# Reading a minibinder interface: side chains around a strand arginine

An arginine in the middle of a β-strand gives this target site its character: a long, positively charged side chain with greasy neighbors on either side. The target is a DNA mismatch repair protein from Microbacterium, possibly just one domain of it. The binder is a 67-residue minibinder built from three helices. Everything here is computed, not measured: the complexes are model-generated, and the effects on binding are predictions scored from those models.

Target sequence: MTMTMTEQTAAALGDALRPVAVRRGLWRVVDAAGRIVGHLEARDDETGCRFIARRFHAASGRLRTIGEFWSAREAAECLRWSR

Starting binder sequence: MSKKDKILNTVLPLMEGVDVFLKSKSARKAGMRFVLDVLKKGVKKEGLEDDPEIQNLIRQIEEFLNN

The arginine is the target's Arg28. In the starting model, the binder's Asp5, Leu8, Asn9 and Glu53 all touch it. Helix 1 also lies over the target's Val22, Leu26 and His39, and reaches Arg62 and Leu63 through Asp19. Helix 2 contributes Arg28 and Met32, while the end of helix 3 places Phe64 against the target's Phe56, Ala58, Ser60 and Gly61. Each variant below carries one mutation and is compared with the best design so far.

## 1. E53V

This mutation is on helix 3 of the binder. Glu53 forms a salt bridge with the target's Arg28, packs against Arg28, Val30 and Ile36, and shares a backbone-to-backbone hydrogen bond with Gly34. What is modeled in this case is E53V, and it appears to enhance predicted binding to the target by a clear margin. Val53 keeps only the contact with Ile36, and nearby Asn56 and Phe64 lose some packing too. The likely gain is a nonpolar side chain against a nonpolar isoleucine, though the shorter contact list doesn't show why that outweighs the losses. E53V is carried forward.

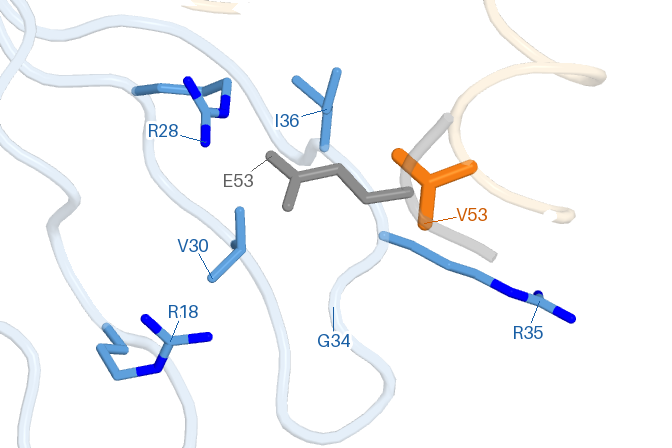
Close-up of E53V, with the old side chain in gray, the new one in orange and the target's Arg18, Arg28, Val30, Gly34, Arg35 and Ile36 in blue. Here and below, any dashes link polar atoms that lie close in one sampled model; the discussion ignores those that don't recur across predictions.

## 2. D5N

Asp5 sits near the start of helix 1, where it forms a salt bridge with the target's Arg28. The mutation swaps its carboxylate for a neutral amide of nearly the same size. What happens to predicted binding with D5N is that it goes down, and by a lot. Asn5 still makes a hydrogen bond to Arg28, but the charge pairing is gone. That missing negative charge is the probable reason. The best design so far keeps Asp5.

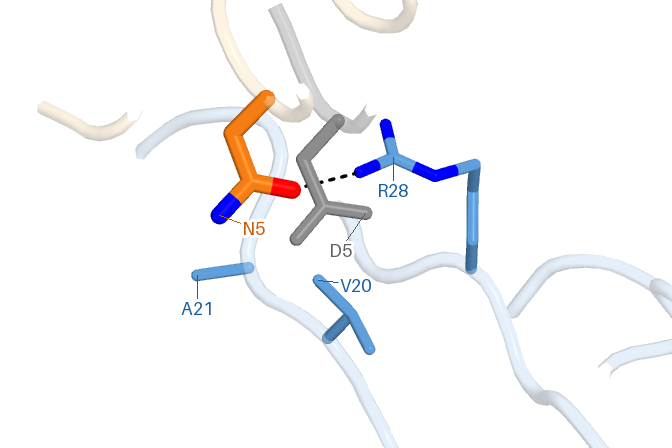
Close-up of D5N, with the target's Val20, Ala21 and Arg28.

## 3. L8V

One turn further along helix 1, Leu8 packs against the target's Arg28. Valine is also nonpolar, but shorter. I'd call L8V a clear loser for binding the target, going by the prediction, which falls far below the best design so far. The model doesn't settle on a trustworthy placement for this variant, so there are no new contacts to read. Valine's smaller reach may leave Arg28 poorly covered. Leu8 stays.

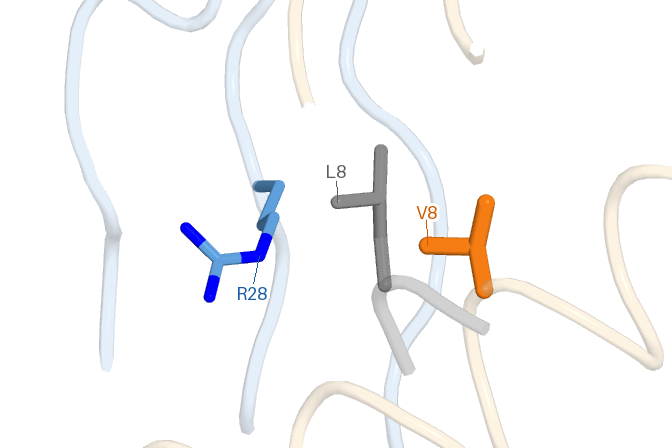
Close-up of L8V, with the target's Arg28.

## 4. E16V

Glu16, on helix 1, has mixed company on the target: it forms a salt bridge with Arg23 but also sits close to Glu41, which carries the same charge. The mutation removes the charge altogether. Annotation for the binder: E16V makes it bind the target better, a plain gain in the prediction. Val16 now packs against the target's Leu63. Perhaps the attraction to Arg23 was partly offset by repulsion from Glu41, so that giving up both costs little. E16V joins E53V in the best design so far.

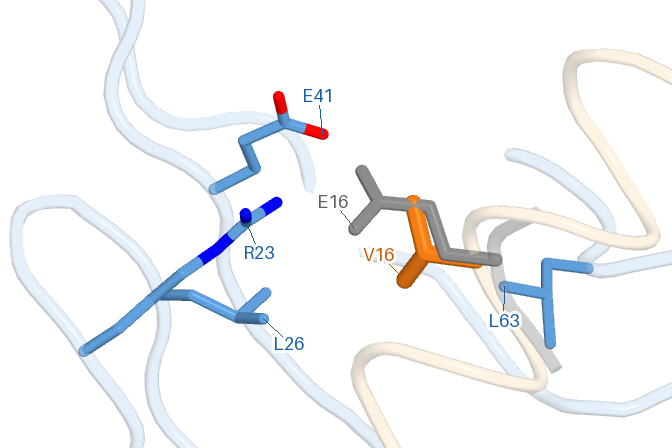
Close-up of E16V, with the target's Arg23, Leu26, Glu41 and Leu63.

## 5. D5N

The same mutation at Asp5 comes up again, this time with Val16 in the background. As before, Asp5 starts out in a salt bridge with the target's Arg28. Probably, D5N leaves the binder binding the target less tightly; the predicted drop is plain, though not as steep as in the earlier background. Asn5 again offers Arg28 a hydrogen bond without a charge. Both results fit the idea that an arginine prefers a negatively charged partner here. Asp5 is retained.

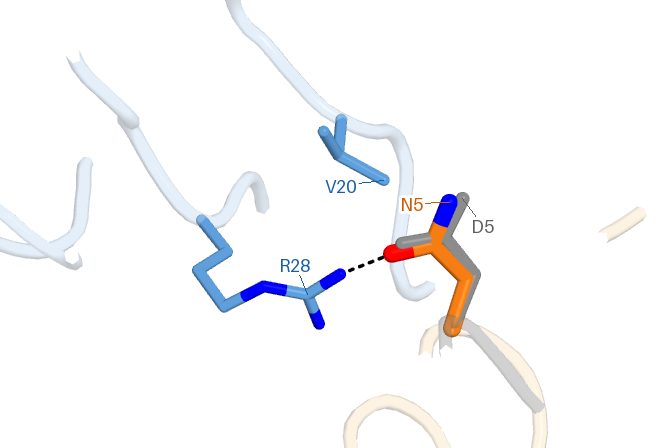
Close-up of D5N in the design carrying E53V and E16V, with the target's Val20 and Arg28.

## 6. G17E

Gly17 is on helix 1, next to Val16, and has no steady contact with the target. The mutation gives it a long, negatively charged side chain. What is modeled in this case is G17E, and it appears to leave predicted binding to the target about where it was. Glu17 finds no steady contact either, which is probably why so large a change in side chain matters so little. The best design so far keeps glycine.

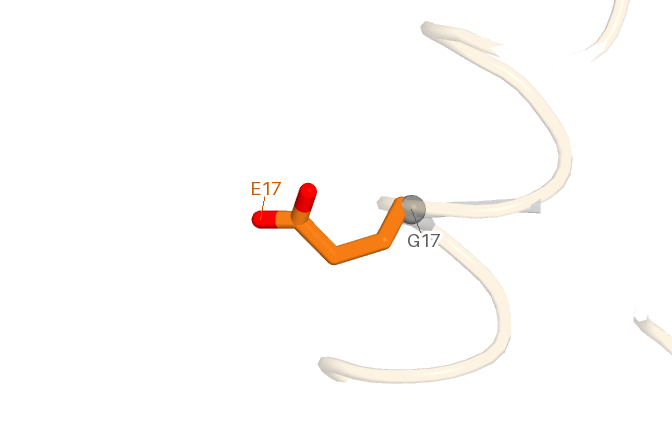
Close-up of G17E, where no target residue is close enough to be drawn.

## 7. R28S

This is the binder's own Arg28, on helix 2, not the target's. Its side chain hydrogen-bonds to the backbone of the target's Ser60 and packs along Arg62, despite the like charge there. Serine is much shorter and uncharged. What happens to predicted binding with R28S is that it goes down sharply. The variant has no reliably modeled pose, so its contacts can't be compared. A likely reason is that serine is too short to replace arginine's contacts. The binder's Arg28 stays.

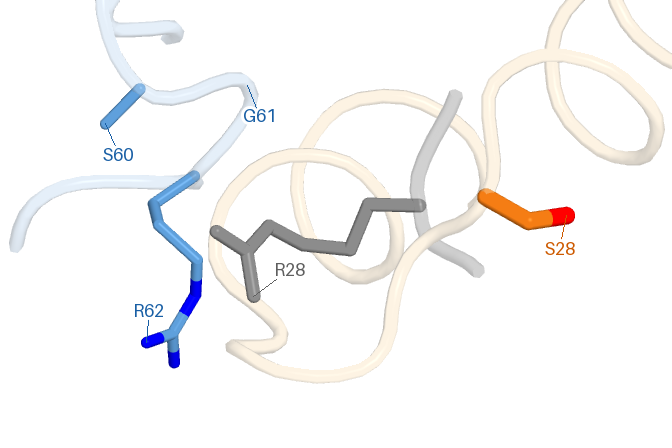
Close-up of R28S, the variant laid onto the earlier design's pose, with the target's Ser60, Gly61 and Arg62.

## 8. N67V

Asn67 is the binder's last residue, in the loop after helix 3. Its side chain hydrogen-bonds to the backbone of the target's Ala59, something valine's side chain cannot do. I'd call N67V neutral for binding the target, as far as the prediction can tell. Val67 has no steady contact, so the hydrogen bond disappears without a visible penalty. It probably contributes little at this chain end. Asn67 remains in the best design so far.

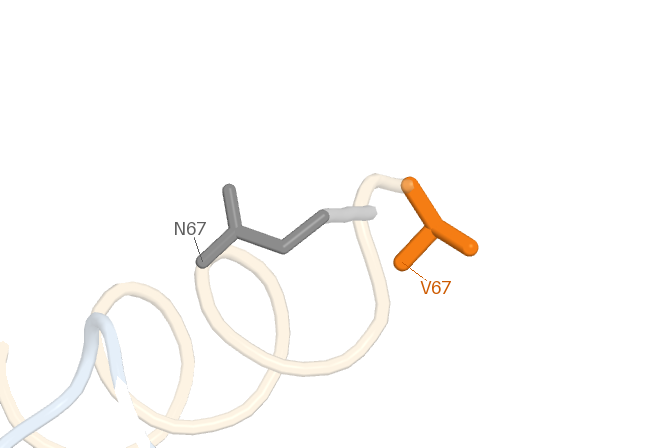
Close-up of N67V, the old binder laid onto the new pose, where no target residue is close enough to be drawn.

## 9. L8A

Back on helix 1, Leu8 still packs against the target's Arg28. Alanine cuts the side chain down to a single methyl group. Annotation for the binder: L8A makes it bind the target worse, with a large predicted loss. As with valine at this position, the model gives no dependable pose. Both shorter nonpolar residues fail to stand in for leucine, which suggests that size matters here. Leu8 stays in place.

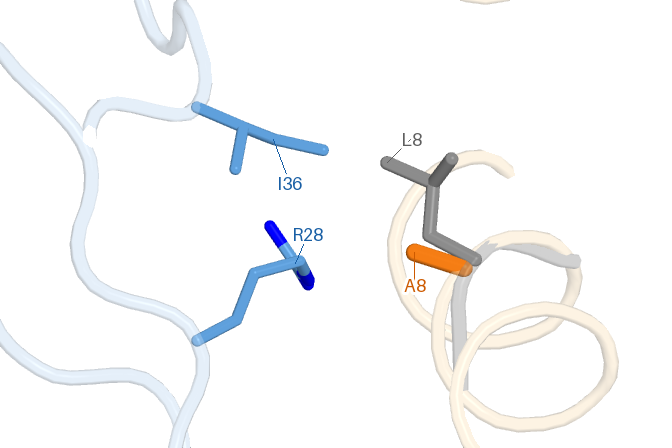
Close-up of L8A, with the target's Arg28 and Ile36.

## 10. I61W

Ile61, on helix 3, only grazes the target's Phe56. Tryptophan is far bulkier, and aromatic. Probably, I61W leaves the binder binding the target much less tightly, according to the prediction. Trp61 does gain contacts, packing against Gly61 and hydrogen-bonding to the backbone of Ala58. But the whole pose shifts, and Leu12 gives up Val22, Leu26 and His39 for Arg28 and Ile36. The bulk of tryptophan may be what displaces the binder. The best design so far keeps Ile61.

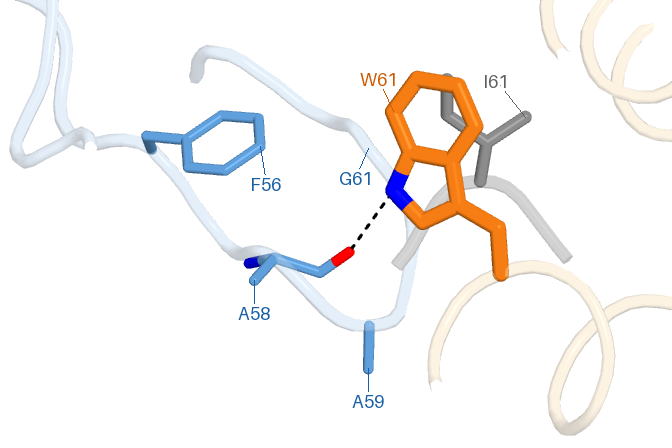
Close-up of I61W, with the target's Phe56, Ala58, Ala59 and Gly61.

## 11. D19E

Asp19, on helix 1, does several jobs: it forms a salt bridge with the target's Arg62, packs against Arg62 and Leu63, and hydrogen-bonds to the backbone of Leu63. Glutamate has the same charge and one more carbon. What is modeled in this case is D19E, and it appears to impair predicted binding to the target severely. Yet Glu19 keeps every one of those contacts, and the only changes are small ones around Ala58. The contacts don't explain the loss; the extra length may fit less well. Asp19 stays.

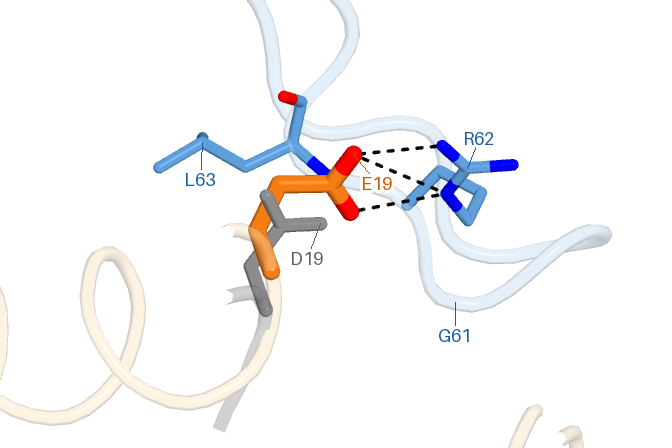
Close-up of D19E, with the target's Gly61, Arg62 and Leu63.

## 12. L12K

Leu12 is at the heart of helix 1's contact surface, packed against the target's Val22, Leu26 and His39. Lysine is long enough to reach them but ends in a positive charge. What happens to predicted binding with L12K is that it goes down, again by a large amount. No confident placement emerges for Lys12. A charge set among largely nonpolar contacts is a plausible cause. Leu12 is kept.

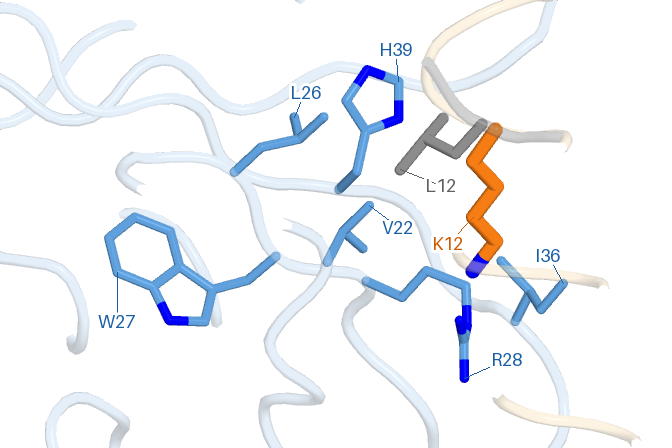
Close-up of L12K, the variant laid onto the earlier design's pose, with the target's Val22, Leu26, Trp27, Arg28, Ile36 and His39.

## 13. I61V

Here Ile61 loses just one carbon. It begins with only a light touch on the target's Phe56. I'd call I61V neutral for binding the target, on the model's prediction. Val61 has the same light touch on Phe56, so there is little to tell the two apart. A similar shape and the same nonpolar character probably account for that. Ile61 stays in the best design so far.

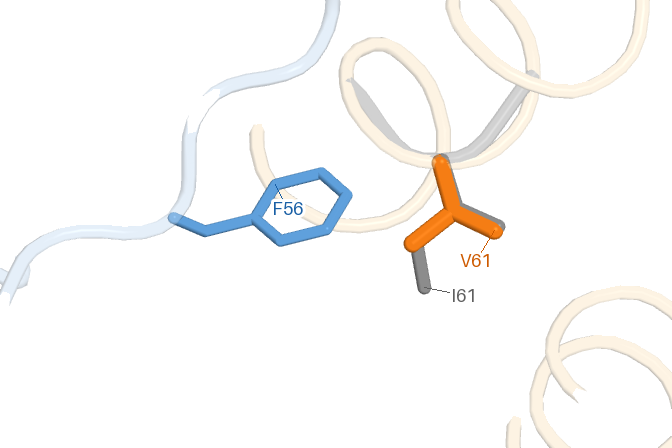
Close-up of I61V, with the target's Phe56.

## 14. L12A

The mutation at Leu12 this time keeps the residue nonpolar but removes most of its bulk. Leucine's partners are still the target's Val22, Leu26 and His39. Annotation for the binder: L12A makes it bind the target far worse, by prediction. Ala12 holds on to Val22 only, and over on helix 3 Val53 trades Ile36 for Gly34. Being nonpolar is evidently not enough; the side chain probably also has to fill the space. Leu12 remains.

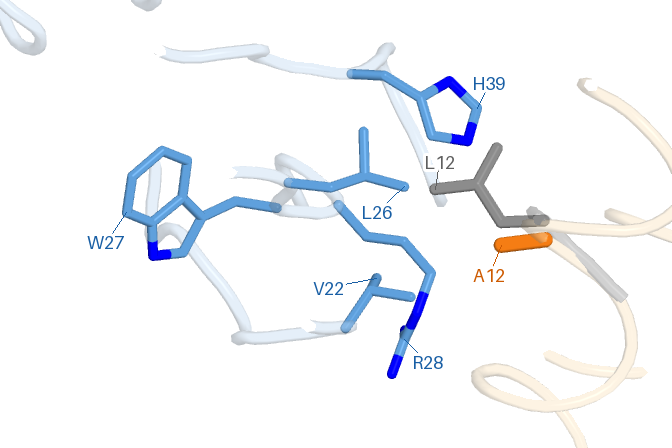
Close-up of L12A, with the target's Val22, Leu26, Trp27, Arg28 and His39.

## 15. L8Q

Glutamine is about as long as leucine, but polar. At position 8 it replaces a side chain packed against the target's Arg28. Probably, L8Q leaves the binder binding the target much less tightly, in the model's estimate. Gln8 packs against both Arg28 and Ile36, but Leu12 loses Val22 and Val53 loses Ile36. Length alone doesn't seem to rescue this position, so leucine's nonpolar character likely counts too. Leu8 stays.

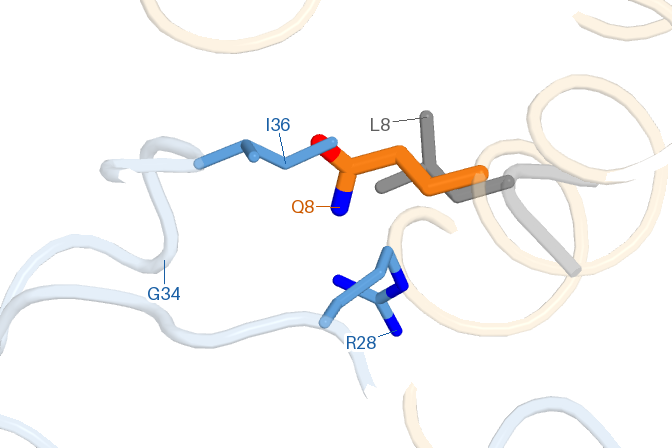
Close-up of L8Q, with the target's Arg28, Gly34 and Ile36.

## 16. L57Q

Leu57 is on helix 3. It packs against the target's Ile36 in the starting design, but in the best design so far it has no steady contact. What is modeled in this case is L57Q, and it appears to enhance predicted binding to the target by a plain margin. Gln57 merely brushes Ile36, and Leu12 loses its contact with Val22. The contacts don't account for the gain. At most, a polar side chain may suit a spot with so little to pack against. L57Q is carried forward with E53V and E16V.

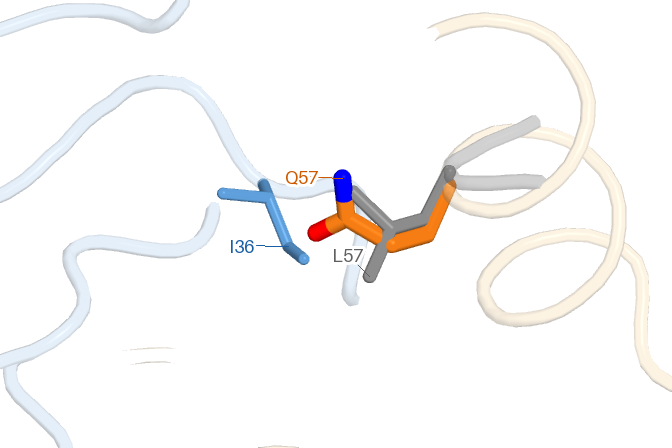
Close-up of L57Q, with the target's Ile36.

## 17. L8Y

With Gln57 in place, Leu8 packs against both Arg28 and Ile36 of the target. Tyrosine is larger, aromatic, and has a hydroxyl group. What happens to predicted binding with L8Y is that it goes down steeply. Tyr8 touches the same two residues, but Asn9 loses its hydrogen bond to Arg28 and Phe64 loses Ala58. The added bulk may disturb the neighbors. Leucine is retained.

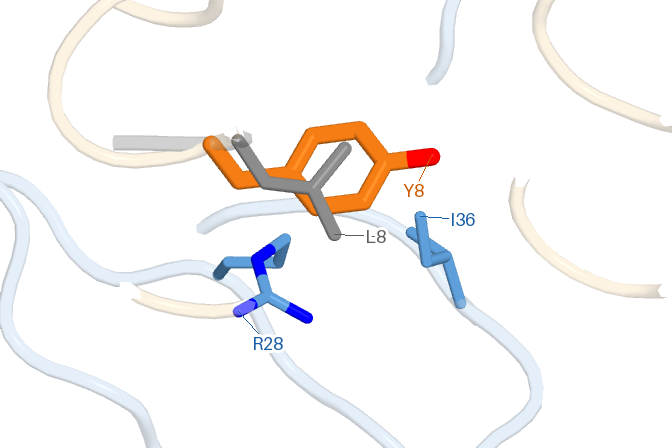
Close-up of L8Y, with the target's Arg28 and Ile36.

## 18. F64L

Phe64, near the end of helix 3, packs against the target's Ala58, Ser60 and Gly61. Leucine is nonpolar too, but smaller and without the ring. I'd call F64L a loser for binding the target, with a large predicted drop. The variant has no pose firm enough to interpret. Leucine probably can't cover this patch of small residues as a broad, flat ring does. Phe64 stays.

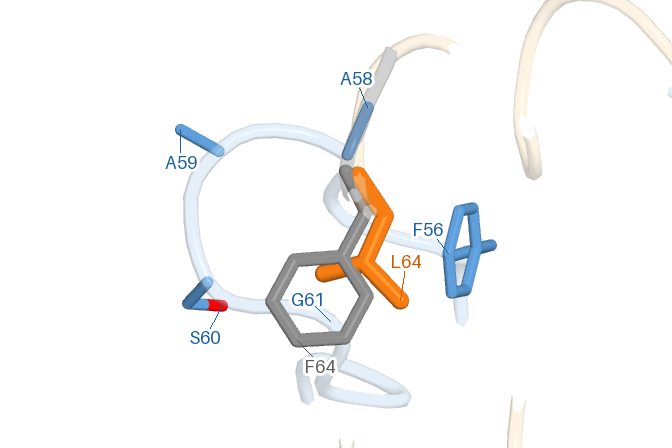
Close-up of F64L, the variant laid onto the earlier design's pose, with the target's Phe56, Ala58, Ala59, Ser60 and Gly61.

## 19. V16E

This mutation puts the original glutamate back at position 16, where Val16 packs against the target's Leu63. Annotation for the binder: V16E makes it bind the target no differently, as far as the prediction can resolve. Glu16 regains the salt bridge with Arg23 and the uneasy closeness to Glu41, and it also packs against Leu63. Attraction and repulsion may roughly cancel here. Val16 remains in the best design so far.

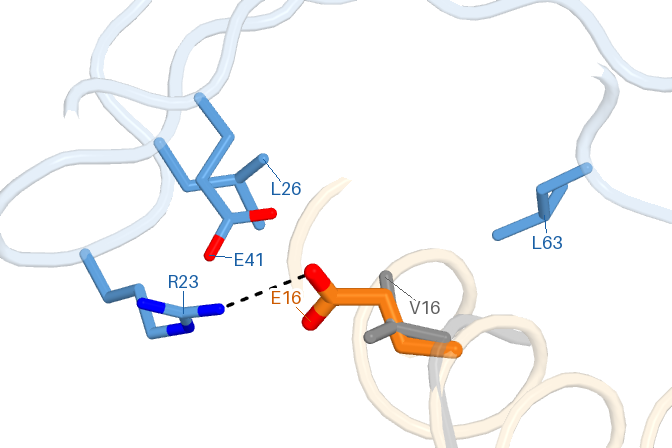
Close-up of V16E, with the target's Arg23, Leu26, Glu41 and Leu63.

## The final design

The overall best is the design carrying E53V, E16V and L57Q, and it is predicted to bind far better than the starting one. Its modeled interface is confident, but whether it binds in reality is unknown.

Final binder sequence: MSKKDKILNTVLPLMVGVDVFLKSKSARKAGMRFVLDVLKKGVKKEGLEDDPVIQNQIRQIEEFLNN

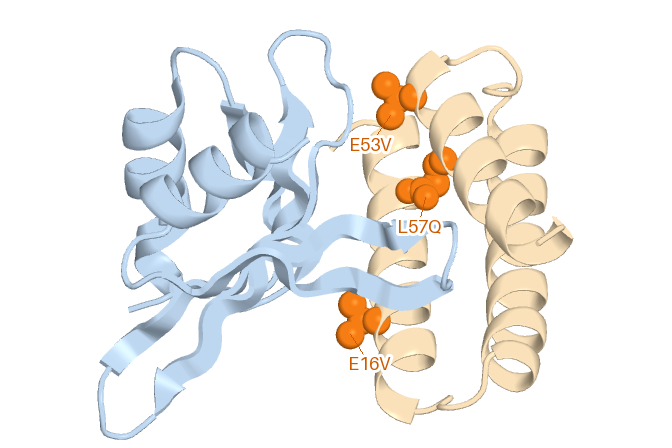
The whole final complex, with the target in pale blue, the binder in pale orange, and the side chains that differ from the start as orange spheres.

## What this target wants from a binder

The predictions favor a binder that treats the target's Arg28 as an anchor. Position 5 wants a negative charge for it, since asparagine loses ground in both backgrounds. Position 8 wants leucine: valine and alanine are shorter, glutamine is polar, tyrosine is bulkier, and all four are predicted to be much worse.

Position 12 needs a nonpolar side chain with leucine's bulk to cover Leu26 and His39; neither alanine nor lysine will do. Position 19 favors aspartate specifically, even over glutamate, for reasons the contacts don't reveal. On the binder's second helix, arginine at position 28 beats serine beside Ser60 and Arg62. Position 64 favors phenylalanine over leucine against Ala58, Ser60 and Gly61.

Other positions are more forgiving. Valine at 53 suits Ile36 better than glutamate does, even at the cost of a salt bridge. At 16, valine is favored in one background and merely equal to glutamate in another, so that preference is tentative. Glutamine at 57 helps without a clear reason. Position 61 accepts isoleucine or valine but not tryptophan, while the single changes tried at 17 and 67 make little difference.

The things to avoid are trimming the leucines of helix 1, giving up the charge that faces Arg28, and forcing bulk into position 61, where new contacts come with a shifted pose.